# Fitting a minibinder to a bacterial cupin

The binder covers a varied surface on its target, a bacterial cupin type-2 domain-containing protein. Strands and loops form a pocket rich in glutamates, bordered by prolines, aromatic side chains and a helical patch.

Target sequence: MPDRPSCIRSTSAVAEHTHVYPQSDEPMGPVRRIGKEAGLERLGINIQRLPPGTRSSWPHAEENEEEFVYVVSGHVDAWIDGHLHPMAAGDLAAFPAGTGIAHCFINNTEQEAVLLVGGEAPKAGSRIFYPVNPSRRQDMPEAYWWSDVPQRELGEHDGLPDALRERRR

Starting binder, a helical design of 86 residues: MLTKEEKELIEKLVDIVENMIIMELADAESSFGQTDEDVIELYAKFFMDLIEEEYEDLFKGNPDFAKLFKKKMEKRVEELKKEYAD

In silico complex, binder last:
Amino acid sequence: MPDRPSCIRSTSAVAEHTHVYPQSDEPMGPVRRIGKEAGLERLGINIQRLPPGTRSSWPHAEENEEEFVYVVSGHVDAWIDGHLHPMAAGDLAAFPAGTGIAHCFINNTEQEAVLLVGGEAPKAGSRIFYPVNPSRRQDMPEAYWWSDVPQRELGEHDGLPDALRERRR
Amino acid sequence: MLTKEEKELIEKLVDIVENMIIMELADAESSFGQTDEDVIELYAKFFMDLIEEEYEDLFKGNPDFAKLFKKKMEKRVEELKKEYAD
Repeated sequence: MPDRPSCIRSTSAVAEHTHVYPQSDEPMGPVRRIGKEAGLERLGINIQRLPPGTRSSWPHAEENEEEFVYVVSGHVDAWIDGHLHPMAAGDLAAFPAGTGIAHCFINNTEQEAVLLVGGEAPKAGSRIFYPVNPSRRQDMPEAYWWSDVPQRELGEHDGLPDALRERRR
Repeated sequence: MLTKEEKELIEKLVDIVENMIIMELADAESSFGQTDEDVIELYAKFFMDLIEEEYEDLFKGNPDFAKLFKKKMEKRVEELKKEYAD
């Protein structure tokens, strides 16, 4: 009987990493870097765990990198252009490159959520836009800010988990 | 020989690249790399290349500027790798 080939991997065996954005104490949801750990060069595959009161990232839109997010377990709100849209296990959101659809995923529930995130490896010439964190422009190379991002109507939601908003009051 | 202004610009550019590396480490949704050291190396190269392109005339016209920027970046990257090696 042949051994299980190494291209089949248990995601639970991959180490989690947890970090904070510059000048922030916000606890981001920890990530397992699955695709890169398996040797993929052009496709990123991450498993992100979202404890209650956390979010996947700051809201952002990328110019040249496609991304999708699939809810493996639990419930989150997809923050899309300033509006919350509930997602549950089995739901998927996909973000075509160049659209300017700003997004992140927020867990305001009392249970952990788990996301499967797929996206392209970084590409030369790509830019990023943070619609509700514009001060990030000062922290990056000028050429990296997507200054001519397609204009989209922005809803009123601030992109914060409820617990973080309450803590900052 | 580098002017005071050129040395100050180098420090700002090094800080910008470092901030971007830390942002990429924190952006768990789309980070690319196997280990934190891999992420640091990949994005250091990515953003150093972007900076050199943005300031192409200065980098190509002043070899001492380019040398000092690279030297300071290499030191900062090694410090970051050490910080995240645990």

The target's pocket holds Glu62, Glu65 and Glu67. Its border includes the loops around His19 and Pro122, and the patch from Asp139 to Tyr144. All structures and binding changes here come from computational modelling, not measurement. Each round mutates the template, meaning the best binder so far.

## The acidic pocket and its border

Round 1 changes Glu29 to Lys, Phe46 to Met and Tyr84 to Arg. The variant is predicted to bind far less strongly than the template. Lys29 forms salt bridges with the target's pocket glutamates, but gives up Glu29's hydrogen bond to target Ser57. Met46 and Arg84 only graze target Lys123 and His19, where the aromatic rings had rested. Complementary charge apparently cannot offset these losses, though no single mutation can be blamed.

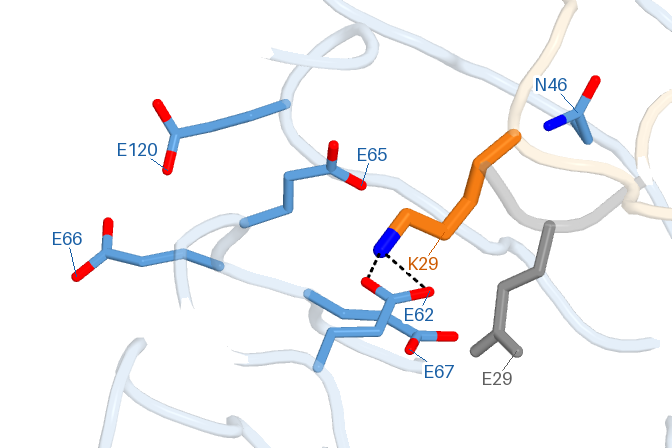
Glu29 to Lys near target Glu62, Glu65 and Glu67, with the old binder laid onto the new pose, the old side chain gray, the new one orange and target residues blue. Dashes in these pictures mark polar contacts in a single prediction; a bond that most other predictions lack is treated as absent in the text.

Round 2 changes Phe46 to Arg, and there is reason to expect weaker binding. Phenylalanine lies against target Pro122 and Lys123. Arginine keeps the proline contact and hydrogen-bonds to the Lys123 backbone, while binder Phe47 loses target Pro141. An aromatic face probably suits this loop better than a flexible, charged chain that is costly to remove from water.

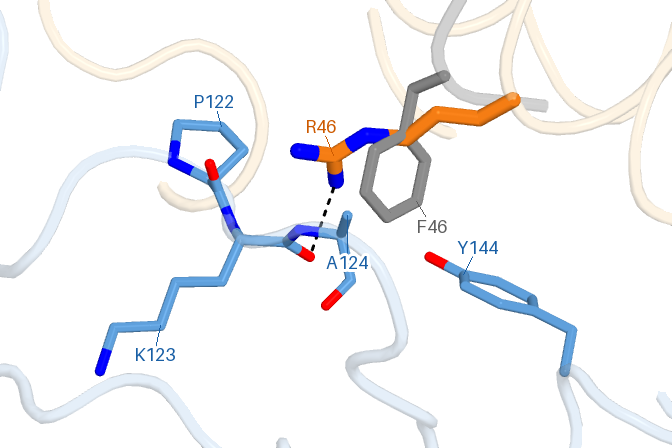
Phe46 to Arg beside target Pro122, Lys123, Ala124 and Tyr144.

Round 3 pairs Glu29 to Lys with Phe32 to Leu, a combination computed to be highly unfavorable. Lys29 again finds target Glu62 and Glu65. Phe32 had spread across a target surface including Lys36, Leu43, Gly44, Ala121 and Pro122, of which leucine retains only Ala121. Either mutation could be responsible, and again new salt bridges do not rescue the variant.

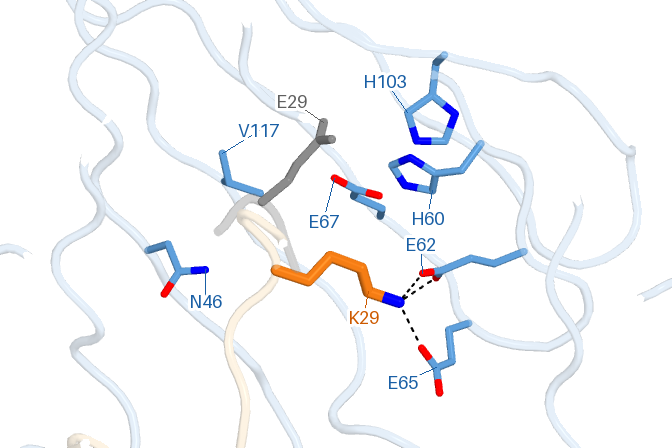
Glu29 to Lys among target His60, Glu62, Glu65 and Glu67.

Round 4 puts Glu54 to His on the binder, and predicted binding falls sharply. Glu54 sits against target Glu142, so removing its negative charge might seem helpful. Yet the variant cannot be placed reliably on the target, and the contacts do not explain so large a loss.

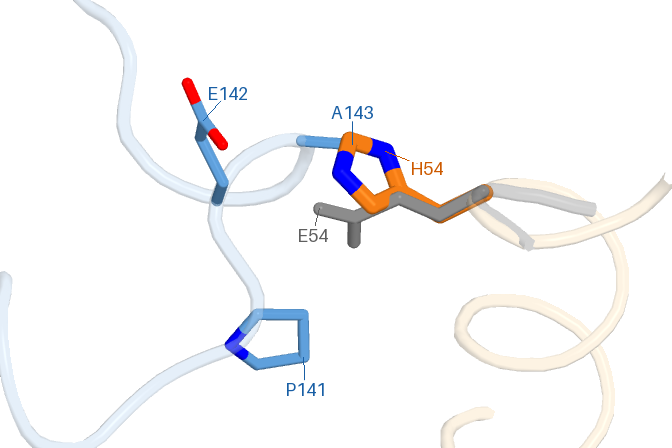
Glu54 to His, laid onto the earlier design's pose, near target Pro141, Glu142 and Ala143.

Round 5 combines Leu25 to Val, Glu29 to Asp and Phe46 to Leu. The computed verdict on binding is much worse. In the template, Leu25 meets target His19, Glu29 reaches target Ser57, and Phe46 covers target Pro122. Each replacement is smaller, so lost reach is a plausible cause, but there is no dependable bound structure to check this against.

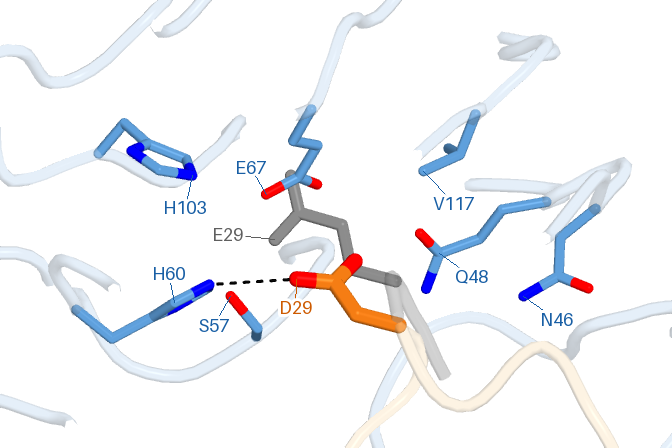
Glu29 to Asp near target Asn46, Gln48, Ser57 and Glu67.

Round 6 changes Asp27 to Leu, and the variant is expected to bind far more weakly. Asp27 lies near the like charge of target Glu62. Leucine removes that repulsion, but the binder's placement becomes uncertain. This polar edge of the pocket may accommodate a small polar group better than a bulkier, greasier one.

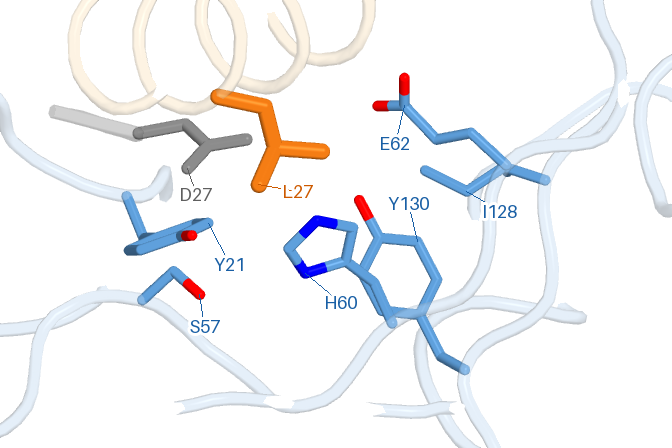
Asp27 to Leu near target Tyr21, His60, Glu62 and Tyr130.

## The histidine loop and the helical patch

Round 7 changes Tyr84 to Ser, which can be expected to weaken binding. Tyrosine leans on target His19, whereas serine makes no lasting contact with the target. Binder Phe32 and Gln34 also lose target Lys36 and Glu37, respectively. The ring seems to provide a useful support from the binder's fourth helix. The starting design remains the template.

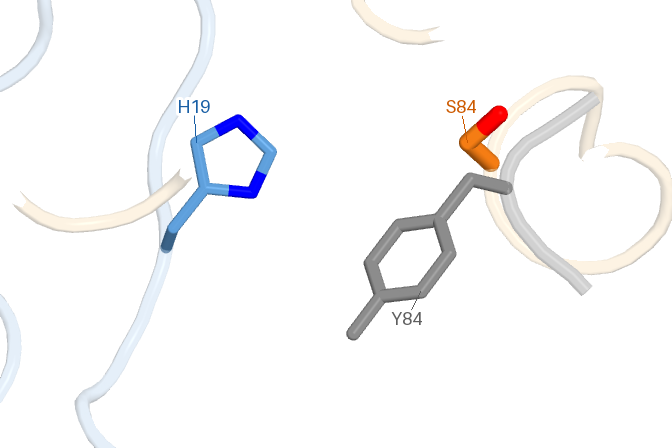
Tyr84 to Ser beside target His19.

Round 8 changes Met20 to Ala, and the modelled effect on binding is favorable. Methionine spans target Met140, Pro141 and Tyr144. Alanine keeps only Met140 of these, but its backbone now hydrogen-bonds to the backbone of target Asp139, which binder Asn19 and Met23 also engage. The smaller side chain probably lets the first helix settle closer to the patch. Ala20 enters the template.

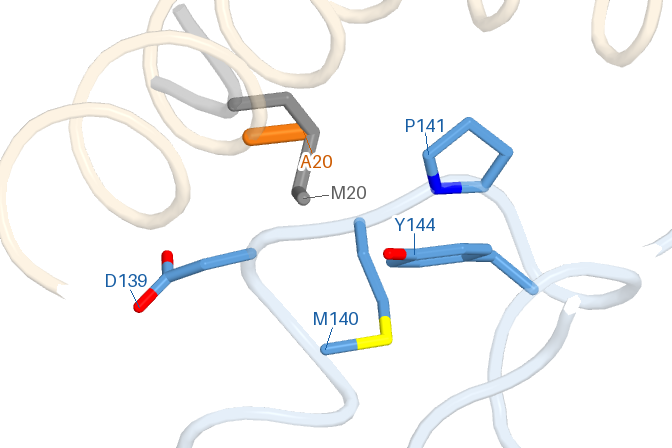
Met20 to Ala beside target Asp139, Met140, Pro141 and Tyr144.

Round 9 puts Ala26 to Ile and Leu42 to Met on the binder, and predicted binding goes down. Ile26 keeps target Tyr21 and trades Val20 for His19, while binder Leu25 loses its hold on that histidine. Met42 touches target Pro122 just as leucine does. Crowding by the branched isoleucine is a reasonable inference, although the two mutations are not tested separately.

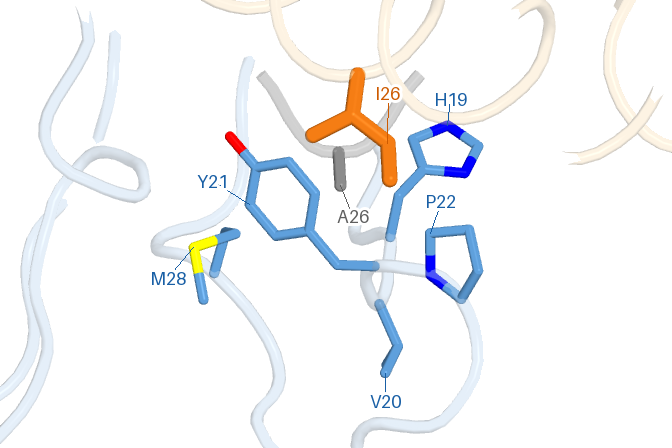
Ala26 to Ile along target His19, Val20, Tyr21 and Pro22.

Round 10 combines Asp27 to Tyr, Ile51 to Lys and Glu54 to Lys. The verdict is a large loss of predicted binding. The binder shifts, and Tyr27 merely brushes target Pro122, where aspartate had met Tyr21 and His60. Lys51 gives up isoleucine's nonpolar contact with target Pro141, and Lys54 finds no steady partner, not even target Glu142. Binder Ile16 also leaves the patch, so the damage appears widespread and cannot be assigned to one mutation.

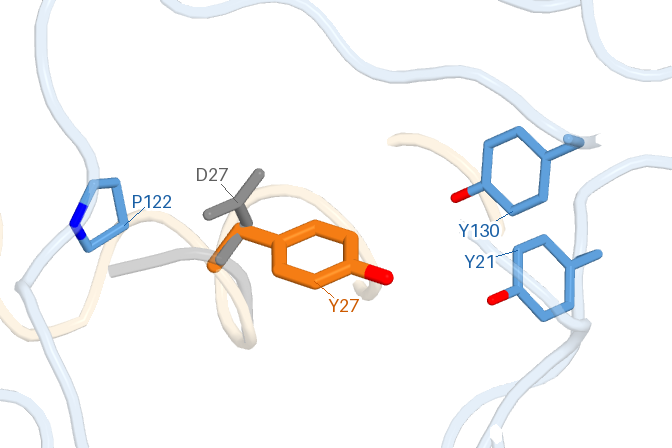
Asp27 to Tyr, with the old binder laid onto the new pose, near target Tyr21, Pro122 and Tyr130.

Round 11 changes Met23 to Asp and Thr35 to Ile. This variant is predicted to bind far less strongly than the template, and no trustworthy arrangement of the complex emerges. Met23 had nestled among target Tyr21, Pro22, Arg136, Asp139 and Met140, whereas Thr35 only skimmed target Lys36. The likelier culprit is Asp23, which would put a short acid in a largely nonpolar site beside another acid.

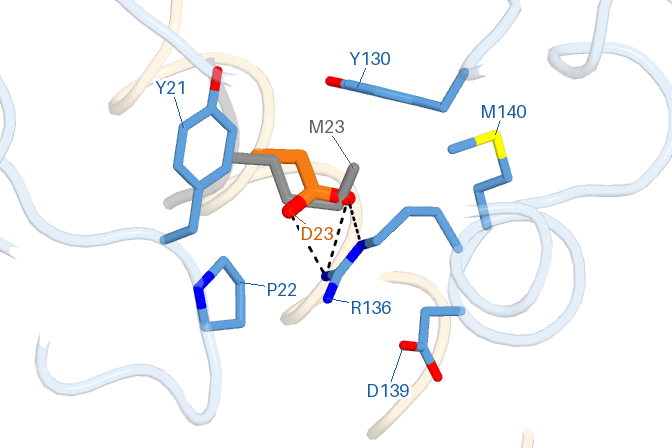
Met23 to Asp among target Tyr21, Pro22, Arg136, Asp139 and Met140.

## The strands and the neighboring loop

Round 12 brings Glu24 to Lys, Phe32 to Thr and Thr35 to Ile, and there is reason to expect stronger binding. The binder shifts on the target. Lys24 exchanges glutamate's hydrogen bond to target Tyr144 for glancing contacts that include target Glu62 and Glu65. Thr32 keeps target Gly44 and Gly119 and adds a backbone-to-backbone hydrogen bond with Ile45, while Ile35 rests against target Arg33.

Less bulk at position 32 may let the binder's loop approach the strands, but the gain belongs to the set, and all three mutations enter the template. Ile35 is tolerated here, which supports suspecting Asp23 in round 11.

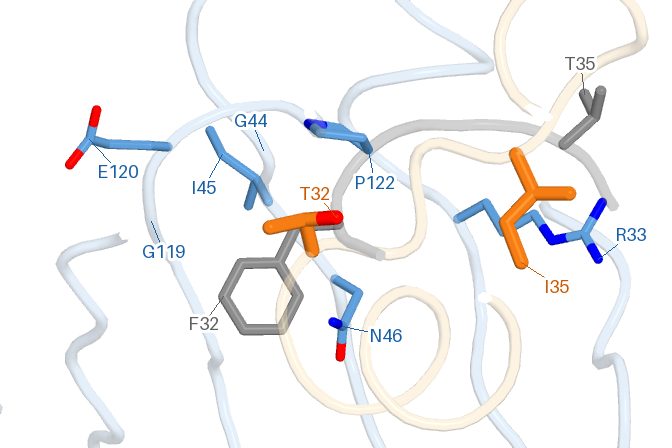
Phe32 to Thr and Thr35 to Ile near target Arg33, Gly44, Ile45 and Gly119.

Round 13 pairs Thr32 to Gly with Phe46 to Tyr, and the computed effect is favorable. Gly32 preserves the backbone bond to target Ile45, and binder Ser31 gains one to target Gly119. Tyr46 touches target Ala124, Gly125 and Tyr144, as phenylalanine does in the template. Glycine's flexibility may help the backbones meet, though a contribution from tyrosine cannot be excluded. Both mutations are carried forward.

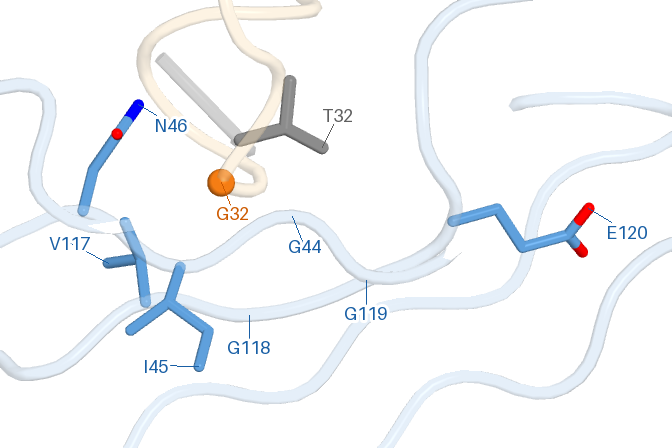
Thr32 to Gly beside target Gly44, Ile45, Asn46 and Gly119.

Round 14 puts Asp36 to Ser on the binder, and predicted binding stays about level. Either side chain makes only marginal contact with target Lys36, which probably explains the indifference. Salt bridges appear elsewhere, including one from binder Asp86 to target Arg33, without a clear benefit. The template keeps Asp36.

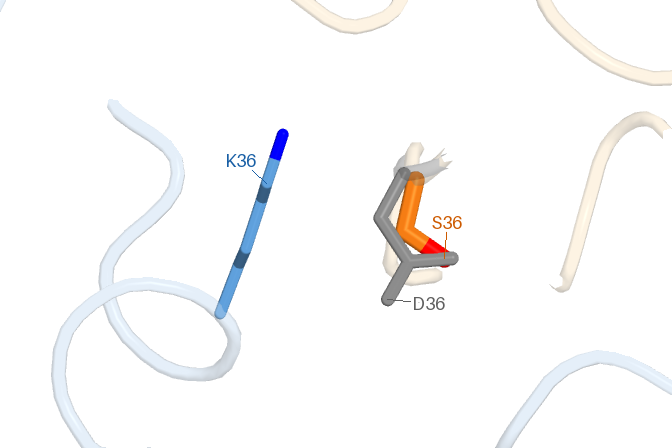
Asp36 to Ser beside target Lys36.

Round 15 changes Leu42 to Tyr, and the modelled verdict on binding is worse. Leucine lies against target Lys123 and Ala124. Tyrosine keeps Ala124 and hydrogen-bonds to its backbone, but loses Lys123, while binder Tyr46 loses its own contact with Ala124. The two rings, a helical turn apart, may compete for the same small surface. Leu42 stays.

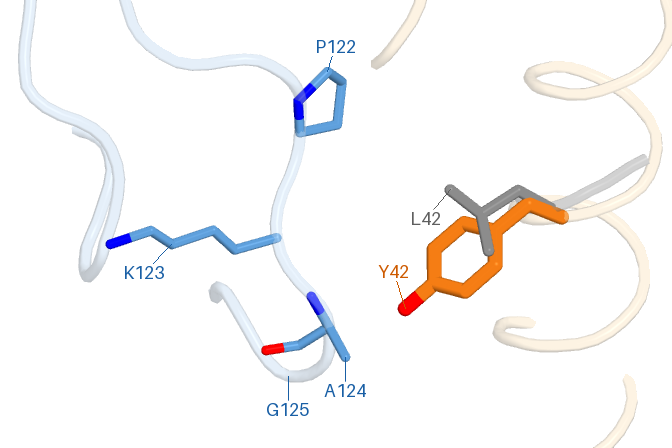
Leu42 to Tyr along target Pro122, Lys123, Ala124 and Gly125.

## The interface as a whole

The best design comes from round 13 and is predicted to bind far better than the start, with a confidently modelled interface. Its net mutations are Met20 to Ala, Glu24 to Lys, Phe32 to Gly, Thr35 to Ile and Phe46 to Tyr.

Final binder: MLTKEEKELIEKLVDIVENAIIMKLADAESSGGQIDEDVIELYAKYFMDLIEEEYEDLFKGNPDFAKLFKKKMEKRVEELKKEYAD

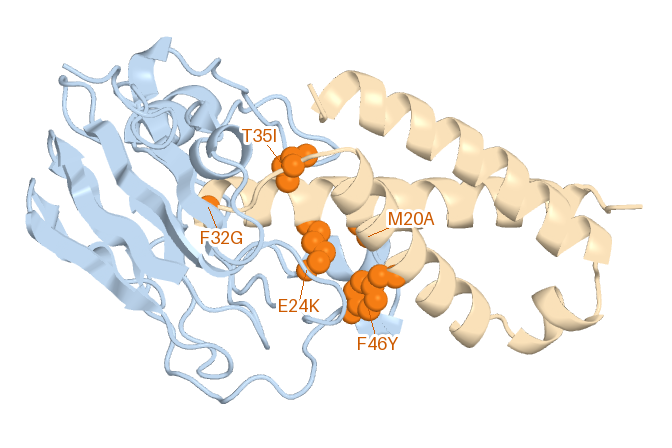
The final complex, with the target pale blue, the binder pale orange and side chains that differ from the start as orange spheres.

The predictions favor a nonpolar cover for the target's Met140, Pro141 and Tyr144, supplied by binder Ile16, Phe47, Leu50 and Ile51, with a small residue at position 20. Binder Met23 links this patch to target Tyr21 and Pro22. Aromatic rings suit binder positions 46 and 84, and leucine suits 42. Along the strands, the favored design uses backbone hydrogen bonds around a small residue at 32, with Ile35 against target Arg33.

Around the pocket, the predictions favor particular polar partners. In the final complex, binder Lys24 pairs with target Glu65, binder Asp27 hydrogen-bonds to target Tyr21 and Tyr130, and binder Glu29 pairs with target Arg33. They argue against replacing Asp27 or Glu54 merely because a target acid is near, and against trading good packing for an extra hydrogen bond. More tentatively, since these mutations come only in combinations, they discourage bulk at binder position 26, charge at 23 or 51, and shortening Glu29 or reversing its charge.